User: The target is a GntR family transcriptional regulator.

Target sequence: MAEIGKYNVLKVVKDLDFGLYLDGGEELGEILIPRRYVPVNCTVGNELEVFIYLDSEDRLIATTEMPEATVGEFAFLEAVSVSKVGAFLNWGLPKDLLVPFREQKMDIEKGKKYVVYIYLDDESRRIAGSTKIEKFLDNLPPNYHVGQQVDLMVFNQSELGYKAIVNGMHTGIIYDNEVFRNLKKGEKIKGYIKKVREDDKIDLVLEKPGYGKVDGIAQALLERLKKANGFIDITDKSPADEIARRLGISKKNFKKAVGALYKQKIITIEAGGIRLLE

Starting minibinder: SALLRFVQDAIMFLNRLQREARIMYRAAMKAGGEDLEEFQKEYVRIMKFLQREEKRLERLERELEAQ

A model of the two together, with the target as the first chain:
């Protein structure tokens, strides 16, 4: 019925000066929502959507405020303090989210932000965070198809590219040669499945795969060629910063566009540049 | 299975719909205005329905995974 660490619609059963009591059912009992969170004209018999958690006294409490994420989700949160029991991160509620030491993959420093998984400790009923996020990922075989749109949260960067959480369930990689801007840790973006490998590793792209993407970049380059009377003195040997400055695209995308136009017999590739055939 | 995949996708969609609706609702309540009481009642009715359907799908998901 009512669930700790999630949103619940509950009936108001008592109305007191300091707040309302909500019916949490047999398991949770009556749950206080402090008056400051109670909407206007909400009284006994009404129903209210609330988030349920534990206050500083480990009592069930309800709020109409929204934490950054709920139990079973990932968030990118700032550490506001460190104590002998762990780190406390701001997740949008008055009681900070505890990340116990045993759940820390790295030392957490006050003022820095971390990607965390939010879980419910069944014994204590406390909501806590973990920076050991990998253990909450890749626990089921991926069931994605090529080209499928997915939600991504960037959590790491390596020599190969960016690692991201895919739909809150799996780890994926966005390779450096597929990215045209710097991605930030914690950034939430849309992406697409490029490939699910035989070992279940997931390759990602930020633009939908297929002719549409290549045609768009290639079409832009073609329009520039037409404006330049059919010739541009840039090759794949040209410096990347020159290509970006003059054409507004990455060297990687330039190579892709040139390859596509060449395959379609729209251009020739010369030692000194590229030339429109027609 | 195809049914399990459909159920999992539906659960994800319901979660996203709830999140977006909640954001819009909380912004409207903060801004104030007329007819907020009726808006609040309709919001609660809708969210109660969505949460009930989500729980039903989650039960079905567990049953399908047990097969």
């Amino acid at each position: 019925m009512a669930e700790i660490g999630k949103y619940n619609v509950l009936k108001v059963v008592k109305d007191l000066d300091f707040g309302l009591y909500l019916d949490g059912g047999e398991e949770l009992g009556e749950i206080l929502i402090p008056r400051r969170y109670v909407p206007v004209n909400c009284t006994v018999g009404n129903e209210l959507e609330v988030f349920i958690y534990l206050d500083s006294e480990d009592r069930l409490i309800a709020t109409t405020e929204m934490p950054e994420a709920t139990v079973g989700e990932f968030a990118f949160l700032e550490a506001v303090s460190v104590s002998k029991v762990g780190a406390f991160l701001n997740w949008g509620l008055p009681k900070d989210l505890l990340v116990p030491f045993r759940e820390q993959k790295m030392d957490i420093e006050k003022g820095k932000k971390y990607v965390v998984y939010i879980y419910l400790d069944d014994e204590s009923r406390r909501i806590a965070g973990s920076t050991k996020i990998e253990k909450f990922l890749d626990n089921l075989p991926p069931n994605y198809h090529v080209g499928q749109q997915v939600d991504l949260m960037v959590f790491n960067q390596s020599e190969l590219g960016y690692k991201a959480i895919v739909n809150g369930m799996h780890t994926g990689i966005i390779y450096d040669n597929e990215v045209f801007r710097n991605l930030k840790k914690g950034e939430k973006i849309k992406g697409y499945i490029k490939k699910v490998r035989e070992d279940d590793k997931i390759d990602l792209v930020l633009e939908k795969p297929g002719y549409g993407k290549v045609d768009g970049i290639a079409q832009a380059l073609l329009e520039r060629l037409k404006k330049a009377n059919g010739f541009i003195d840039i090759t794949d040997k040209s410096p990347a910063d020159e290509i970006a400055r003059r054409l507004g695209i990455s060297k990687k995308n330039f190579k892709k566009a040139v390859g596509a136009l060449y395959k379609q017999k729209i251009i020739t590739i010369e030692a000194g540049g590229i030339r429109l055939l027609e | 299975s195809a049914l399990l995949r459909f159920v999992q996708d539906a659960i994800m969609f319901l979660n996203r719909l709830q999140r977006e609706a909640r954001i819009m609702y909380r912004a409207a309540m903060k801004a104030g205005g007329e007819d907020l009481e009726e808006f609040q009642k309709e919001y609660v009715r809708i969210m109660k329905f969505l949460q009930r359907e989500e729980k039903r799908l989650e039960r079905l998901e567990r049953e399908l995974e047990a097969q």

Model: All structures and binding outcomes here are predictions, with no measurements behind them.

User: The first candidate carries R5->F, R22->G and E37->K. Binder R5 hydrogen-bonds to target N143, H145 and Q148, R22 meets target Y7, E49 and M66, and E37 hydrogen-bonds to target N41. Would this be a step backward?

Model: Yes, predicted binding worsens sharply, so the starting design remains the parent. The candidate cannot be placed reliably on the target. Losing both arginines' contacts and putting glycine in a helix may each contribute.

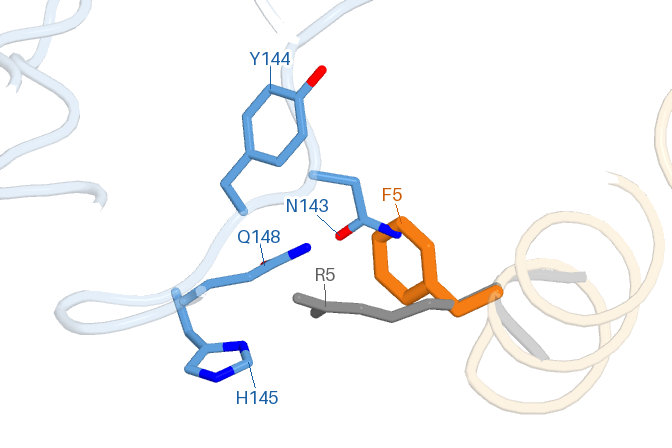
R5->F overlaid on the parent's pose near target N143, H145 and Q148, with the old side chain gray, the new orange and target residues blue. Throughout, dashed lines are the polar contacts of just the one model drawn; the text goes by what most predictions agree on, which may be fewer bonds.

User: Would R5->H with I23->M be expected to raise or lower binding? Binder R5 has those same hydrogen bonds, and I23 grazes target M66.

Model: Neither; predicted binding is about level, and the parent stays. H5 rests against target P141 and N143, perhaps offsetting the lost hydrogen bonds, while M23 still only grazes.

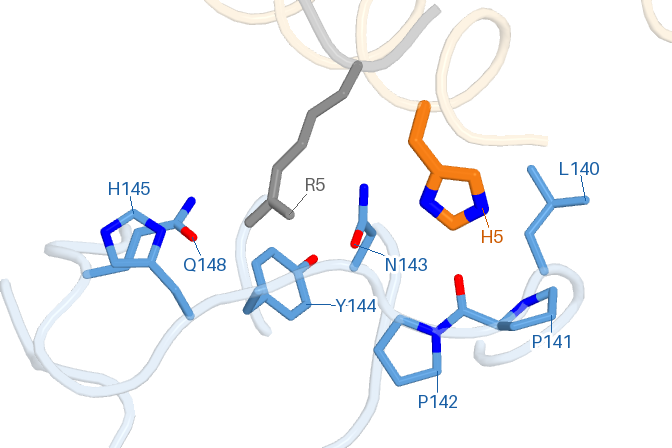
R5->H near target P141, N143, H145 and Q148.

User: Would R5->L, M47->I and K48->M make a stronger or weaker candidate? On the binder's second helix, M47 brushes target V9 and E49, and K48 salt-bridges target E47.

Model: Weaker, the prediction suggests. L5 touches target N143 and M48 touches target V9 and E47, but these nonpolar replacements give up hydrogen bonds and a salt bridge, the likely cost.

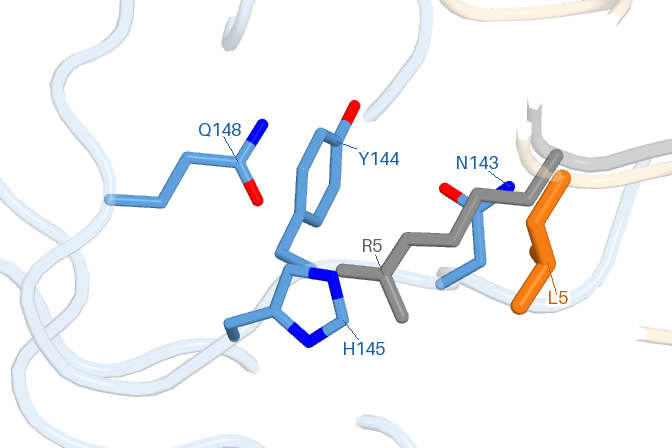
R5->L near target N143, H145 and Q148.

User: Binder F49 has no lasting contact, while Q51 hydrogen-bonds to target E49 and the V9 backbone. With F49->Y and Q51->L, does the binder hold on differently?

Model: Yes, it is predicted to hold better, and this becomes the parent. L51 lies against target Y7 and N8, while Y49 stays unengaged. Leucine may suit that strand surface, though neither mutation is tested alone.

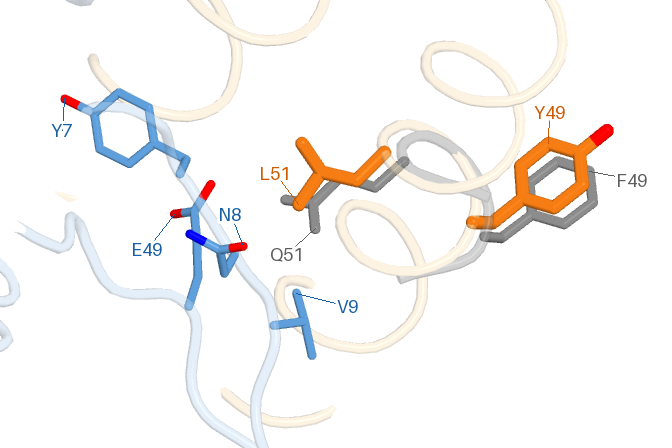
Q51->L and F49->Y, with target Y7, N8, V9 and E49.

User: Does binding get worse or better with R19->K and E65->V? In this parent, R19 lacks a steady partner and E65 leans on target L140.

Model: Better, by prediction, and both carry forward. K19 forms a salt bridge with target E73, and V65 gives target L140 a nonpolar neighbor. Either could explain the gain.

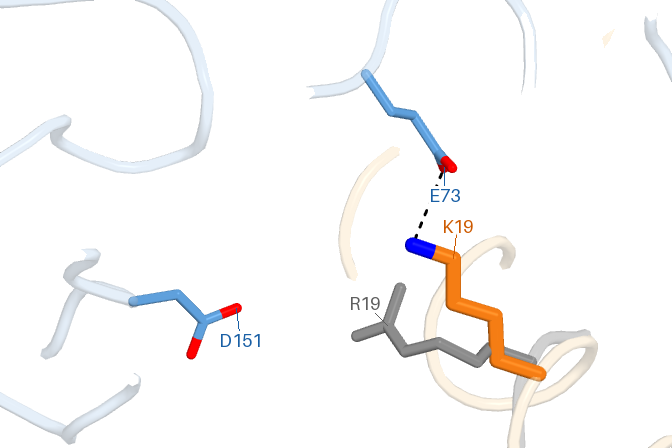
R19->K near target E73 and D151.

User: Would I23->P with Y25->N be a step backward? Binder I23 now sits against target M66, and Y25 has no regular contact.

Model: No, the prediction is more like standing still, so neither is kept. P23 retains the contact and N25 makes none. Proline usually strains a helix, but new contacts from binder M29 to target P39 and T64 may compensate.

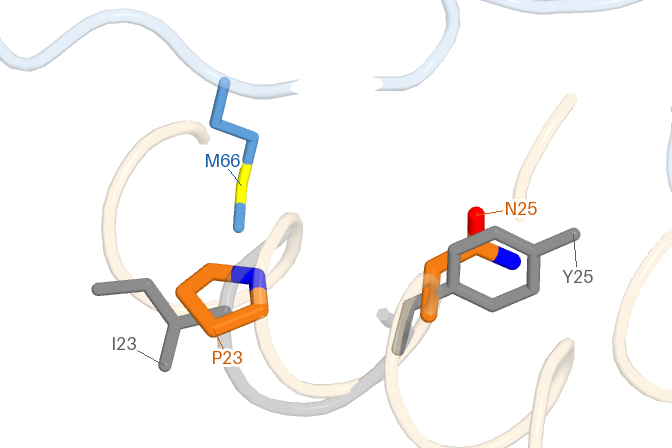
I23->P and Y25->N, with target M66.

User: Would Q18->M and R56->Q raise or lower binding? Neither original residue engages the target.

Model: Neither; expected binding is about unchanged, and the parent stays. The replacements find no partners either, probably explaining the tie.

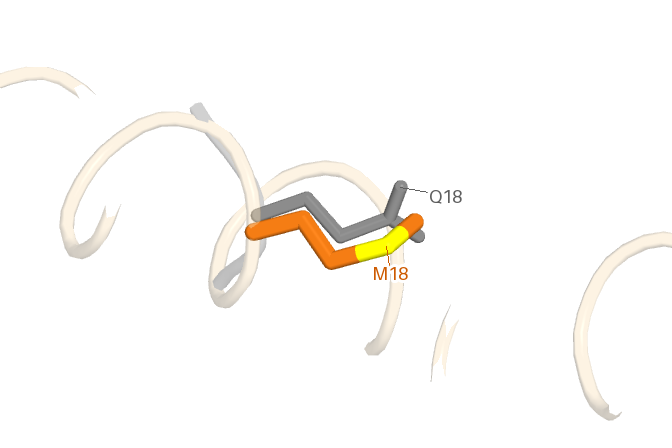
Q18->M, with no target residue close enough to show.

User: Do V7->I and A21->L, also at positions without steady contact, make a stronger or weaker candidate?

Model: It seems equivalent in the prediction and is not kept. Both larger side chains stay off the interface, where extra bulk apparently matters little.

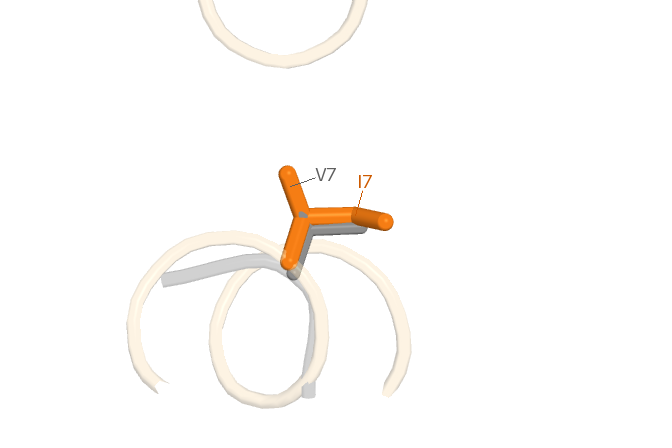
V7->I, with no target residue nearby.

User: Binder R5 hydrogen-bonds to target N143, D9 to target Q148, and Q40 skims the target around P39 and L48. Do R5->K, D9->S and Q40->V change the hold?

Model: Yes, the modelled binder loses some hold. K5 touches target N143 without hydrogen bonding, and S9 and V40 have no steady partners. The missing polar bonds are a plausible cause.

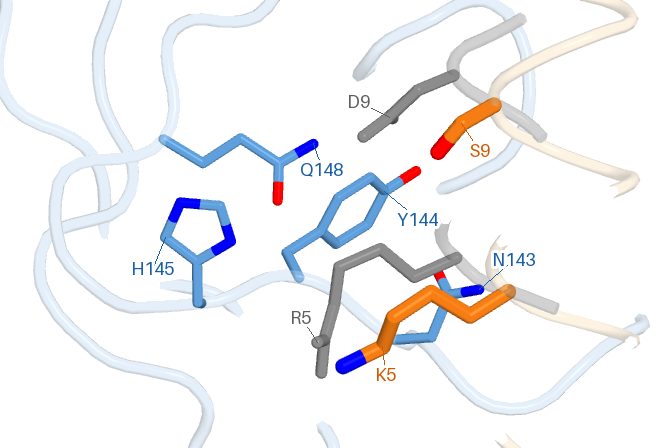
R5->K and D9->S near target N143, H145 and Q148.

User: Is binding worse or better with M12->V, M24->K and E61->R? Binder M12 contacts target N167, M24 is unengaged, and E61 just reaches target M169.

Model: Predicted binding is better, making this the parent. V12 keeps the contact with target N167, K24 stays free, and R61 lies against target L140. Binder L4 and M47 also settle onto target P141 and E49, respectively. This broader packing may be the benefit, though no single mutation can take credit.

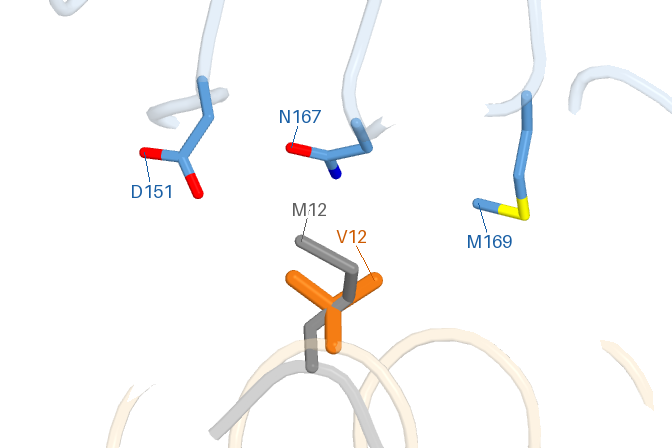
M12->V near target D151, N167 and M169.

User: Would M29->Y with Y43->R set the binder back? Its M29 brushes target P39, while Y43 presses against and hydrogen-bonds to target E49.

Model: Yes, computed binding worsens. Y29 has no stable contact. R43 salt-bridges target E49, but binder R26 loses its bonds to target E49 and T64 and pairs with target E65 instead. The arginines may compete for one carboxylate.

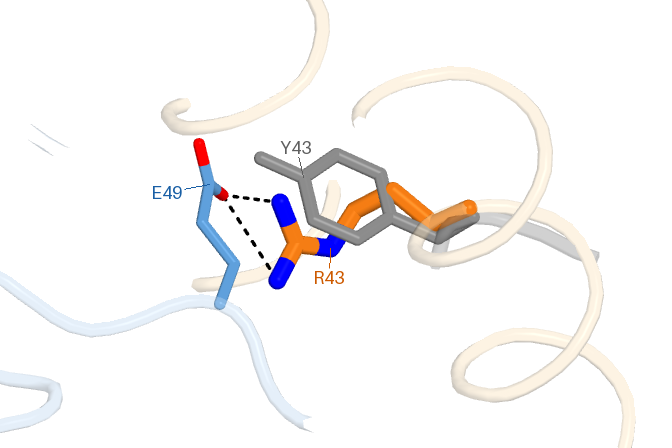
Y43->R beside target E49.

User: Would S1->R, Y43->S and M47->P raise or lower binding? Binder S1 grazes target N143, and Y43 and M47 both rest on target E49.

Model: Lower it greatly, according to the prediction. R1 still only grazes, S43 loses the tyrosine's contact, and P47 still touches target E49. Removing the ring while putting proline in the second helix probably undermines this patch.

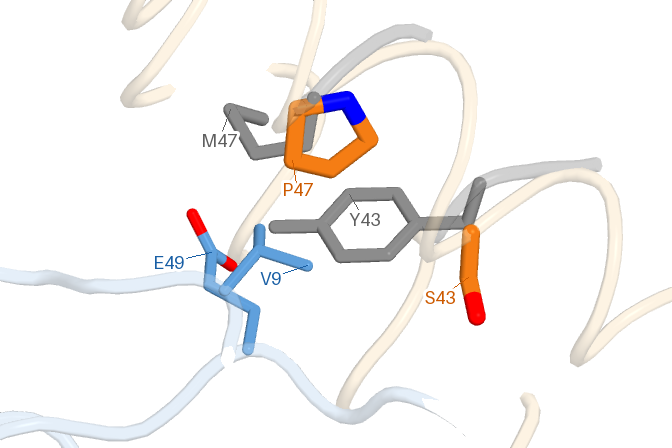
M47->P and Y43->S near target V9 and E49.

User: Is a candidate with R5->I, K19->N and V44->H stronger or weaker? Binder R5 now lies along target N143 and H145, K19 pairs with target E73, and V44 touches target E47.

Model: Weaker, as modelled. H44 spreads across target E47, L48 and E49, adding a backbone hydrogen bond, but I5 keeps only target N143 and N19 has no salt bridge. Those losses may outweigh the gains.

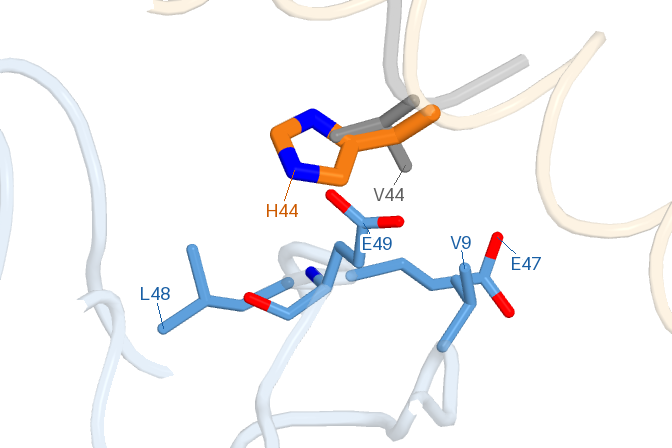
V44->H near target V9, E47, L48 and E49.

User: Do R5->Y, R16->K and K55->E alter the hold? Alongside R5's contacts, binder R16 salt-bridges target D151 near K190, and K55 bonds to target E3 and the M1 backbone.

Model: Yes, the predicted hold weakens. Y5 meets target P141 and N143, and K16 keeps the salt bridge. E55 loses both of lysine's bonds and faces target E3 with a like charge, so repulsion plausibly contributes.

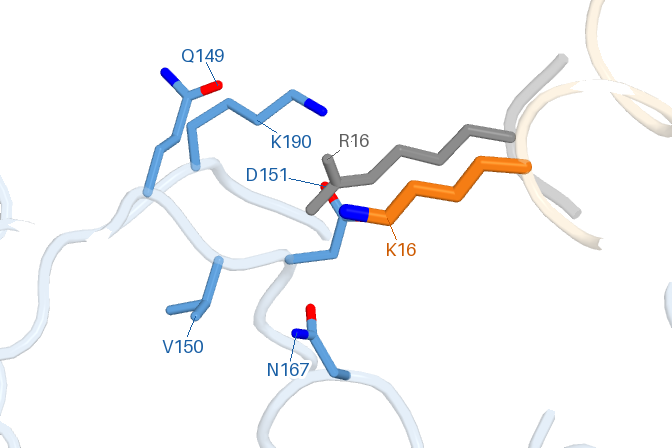
R16->K near target D151, N167 and K190.

User: Does binding get worse or better with V12->A, R16->K and Q40->P? Binder V12 touches target N167, R16 pairs with target D151, and Q40 skims target L48.

Model: Worse, the prediction says. None of the replacements holds a steady contact, and binder D9 loses its bond to target Q148. Shorter side chains may fail to span the gap, although K16 reaches its partner in the previous candidate, and proline may disturb the helix.

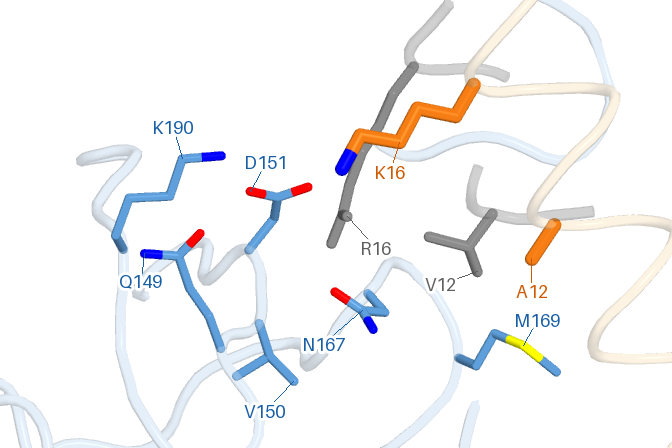
R16->K and V12->A near target D151, N167 and K190.

User: Would N15->Y with V44->L be a step backward? Binder N15 lightly touches target E73, and V44 sits against target E47.

Model: Yes, expected binding falls. L44 contacts target V9, E47 and E49, and Y15 hydrogen-bonds to target E73. However, binder K19 loses its salt bridge and M47 its packing, suggesting that the larger residues displace useful contacts.

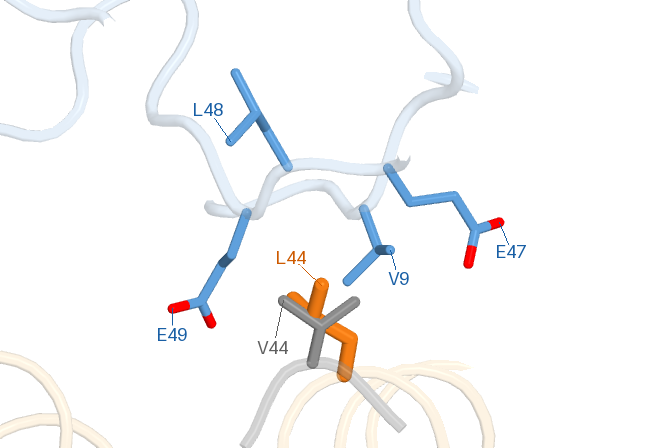
V44->L near target V9, E47, L48 and E49.

User: Which design comes out best, and what does this target want?

Model: The best carries M12->V, R19->K, M24->K, F49->Y, Q51->L, E61->R and E65->V. It is predicted to bind far better than the start, with a confidently modelled interface.

Final sequence: SALLRFVQDAIVFLNRLQKEARIKYRAAMKAGGEDLEEFQKEYVRIMKYLLREEKRLERLRRELVAQ

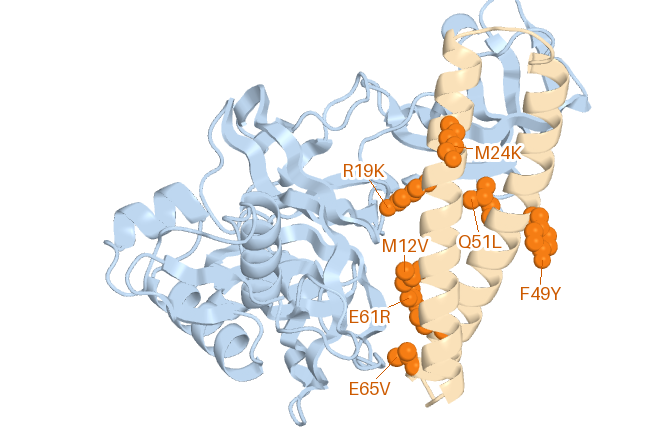
The final complex, with the target pale blue, the binder pale orange and the changed side chains as orange spheres.

The predictions favor positive binder residues opposite the target's acids: R16 at D151, K19 at E73, R22 and R26 at E49, K48 at E47, and K55 at E3. They also favor keeping binder Y43 and M47 against target E49, and D9 bonded to target Q148.

For packing, they favor binder L51 on target N8, V12 on target N167, L4 on target P141, and R61 on target L140. Arginine suits binder position 5 beside target N143, and histidine appears tolerated.

Because mutations come in groups, the cautions are inferences. On the binder, avoid an acid at 55, arginine or serine at 43, glycine at 22, proline at 40 or 47, and extra bulk at 15 and 44. Changes made only away from the interface bring no predicted gain, and new contacts seem a poor trade when they cost an established salt bridge.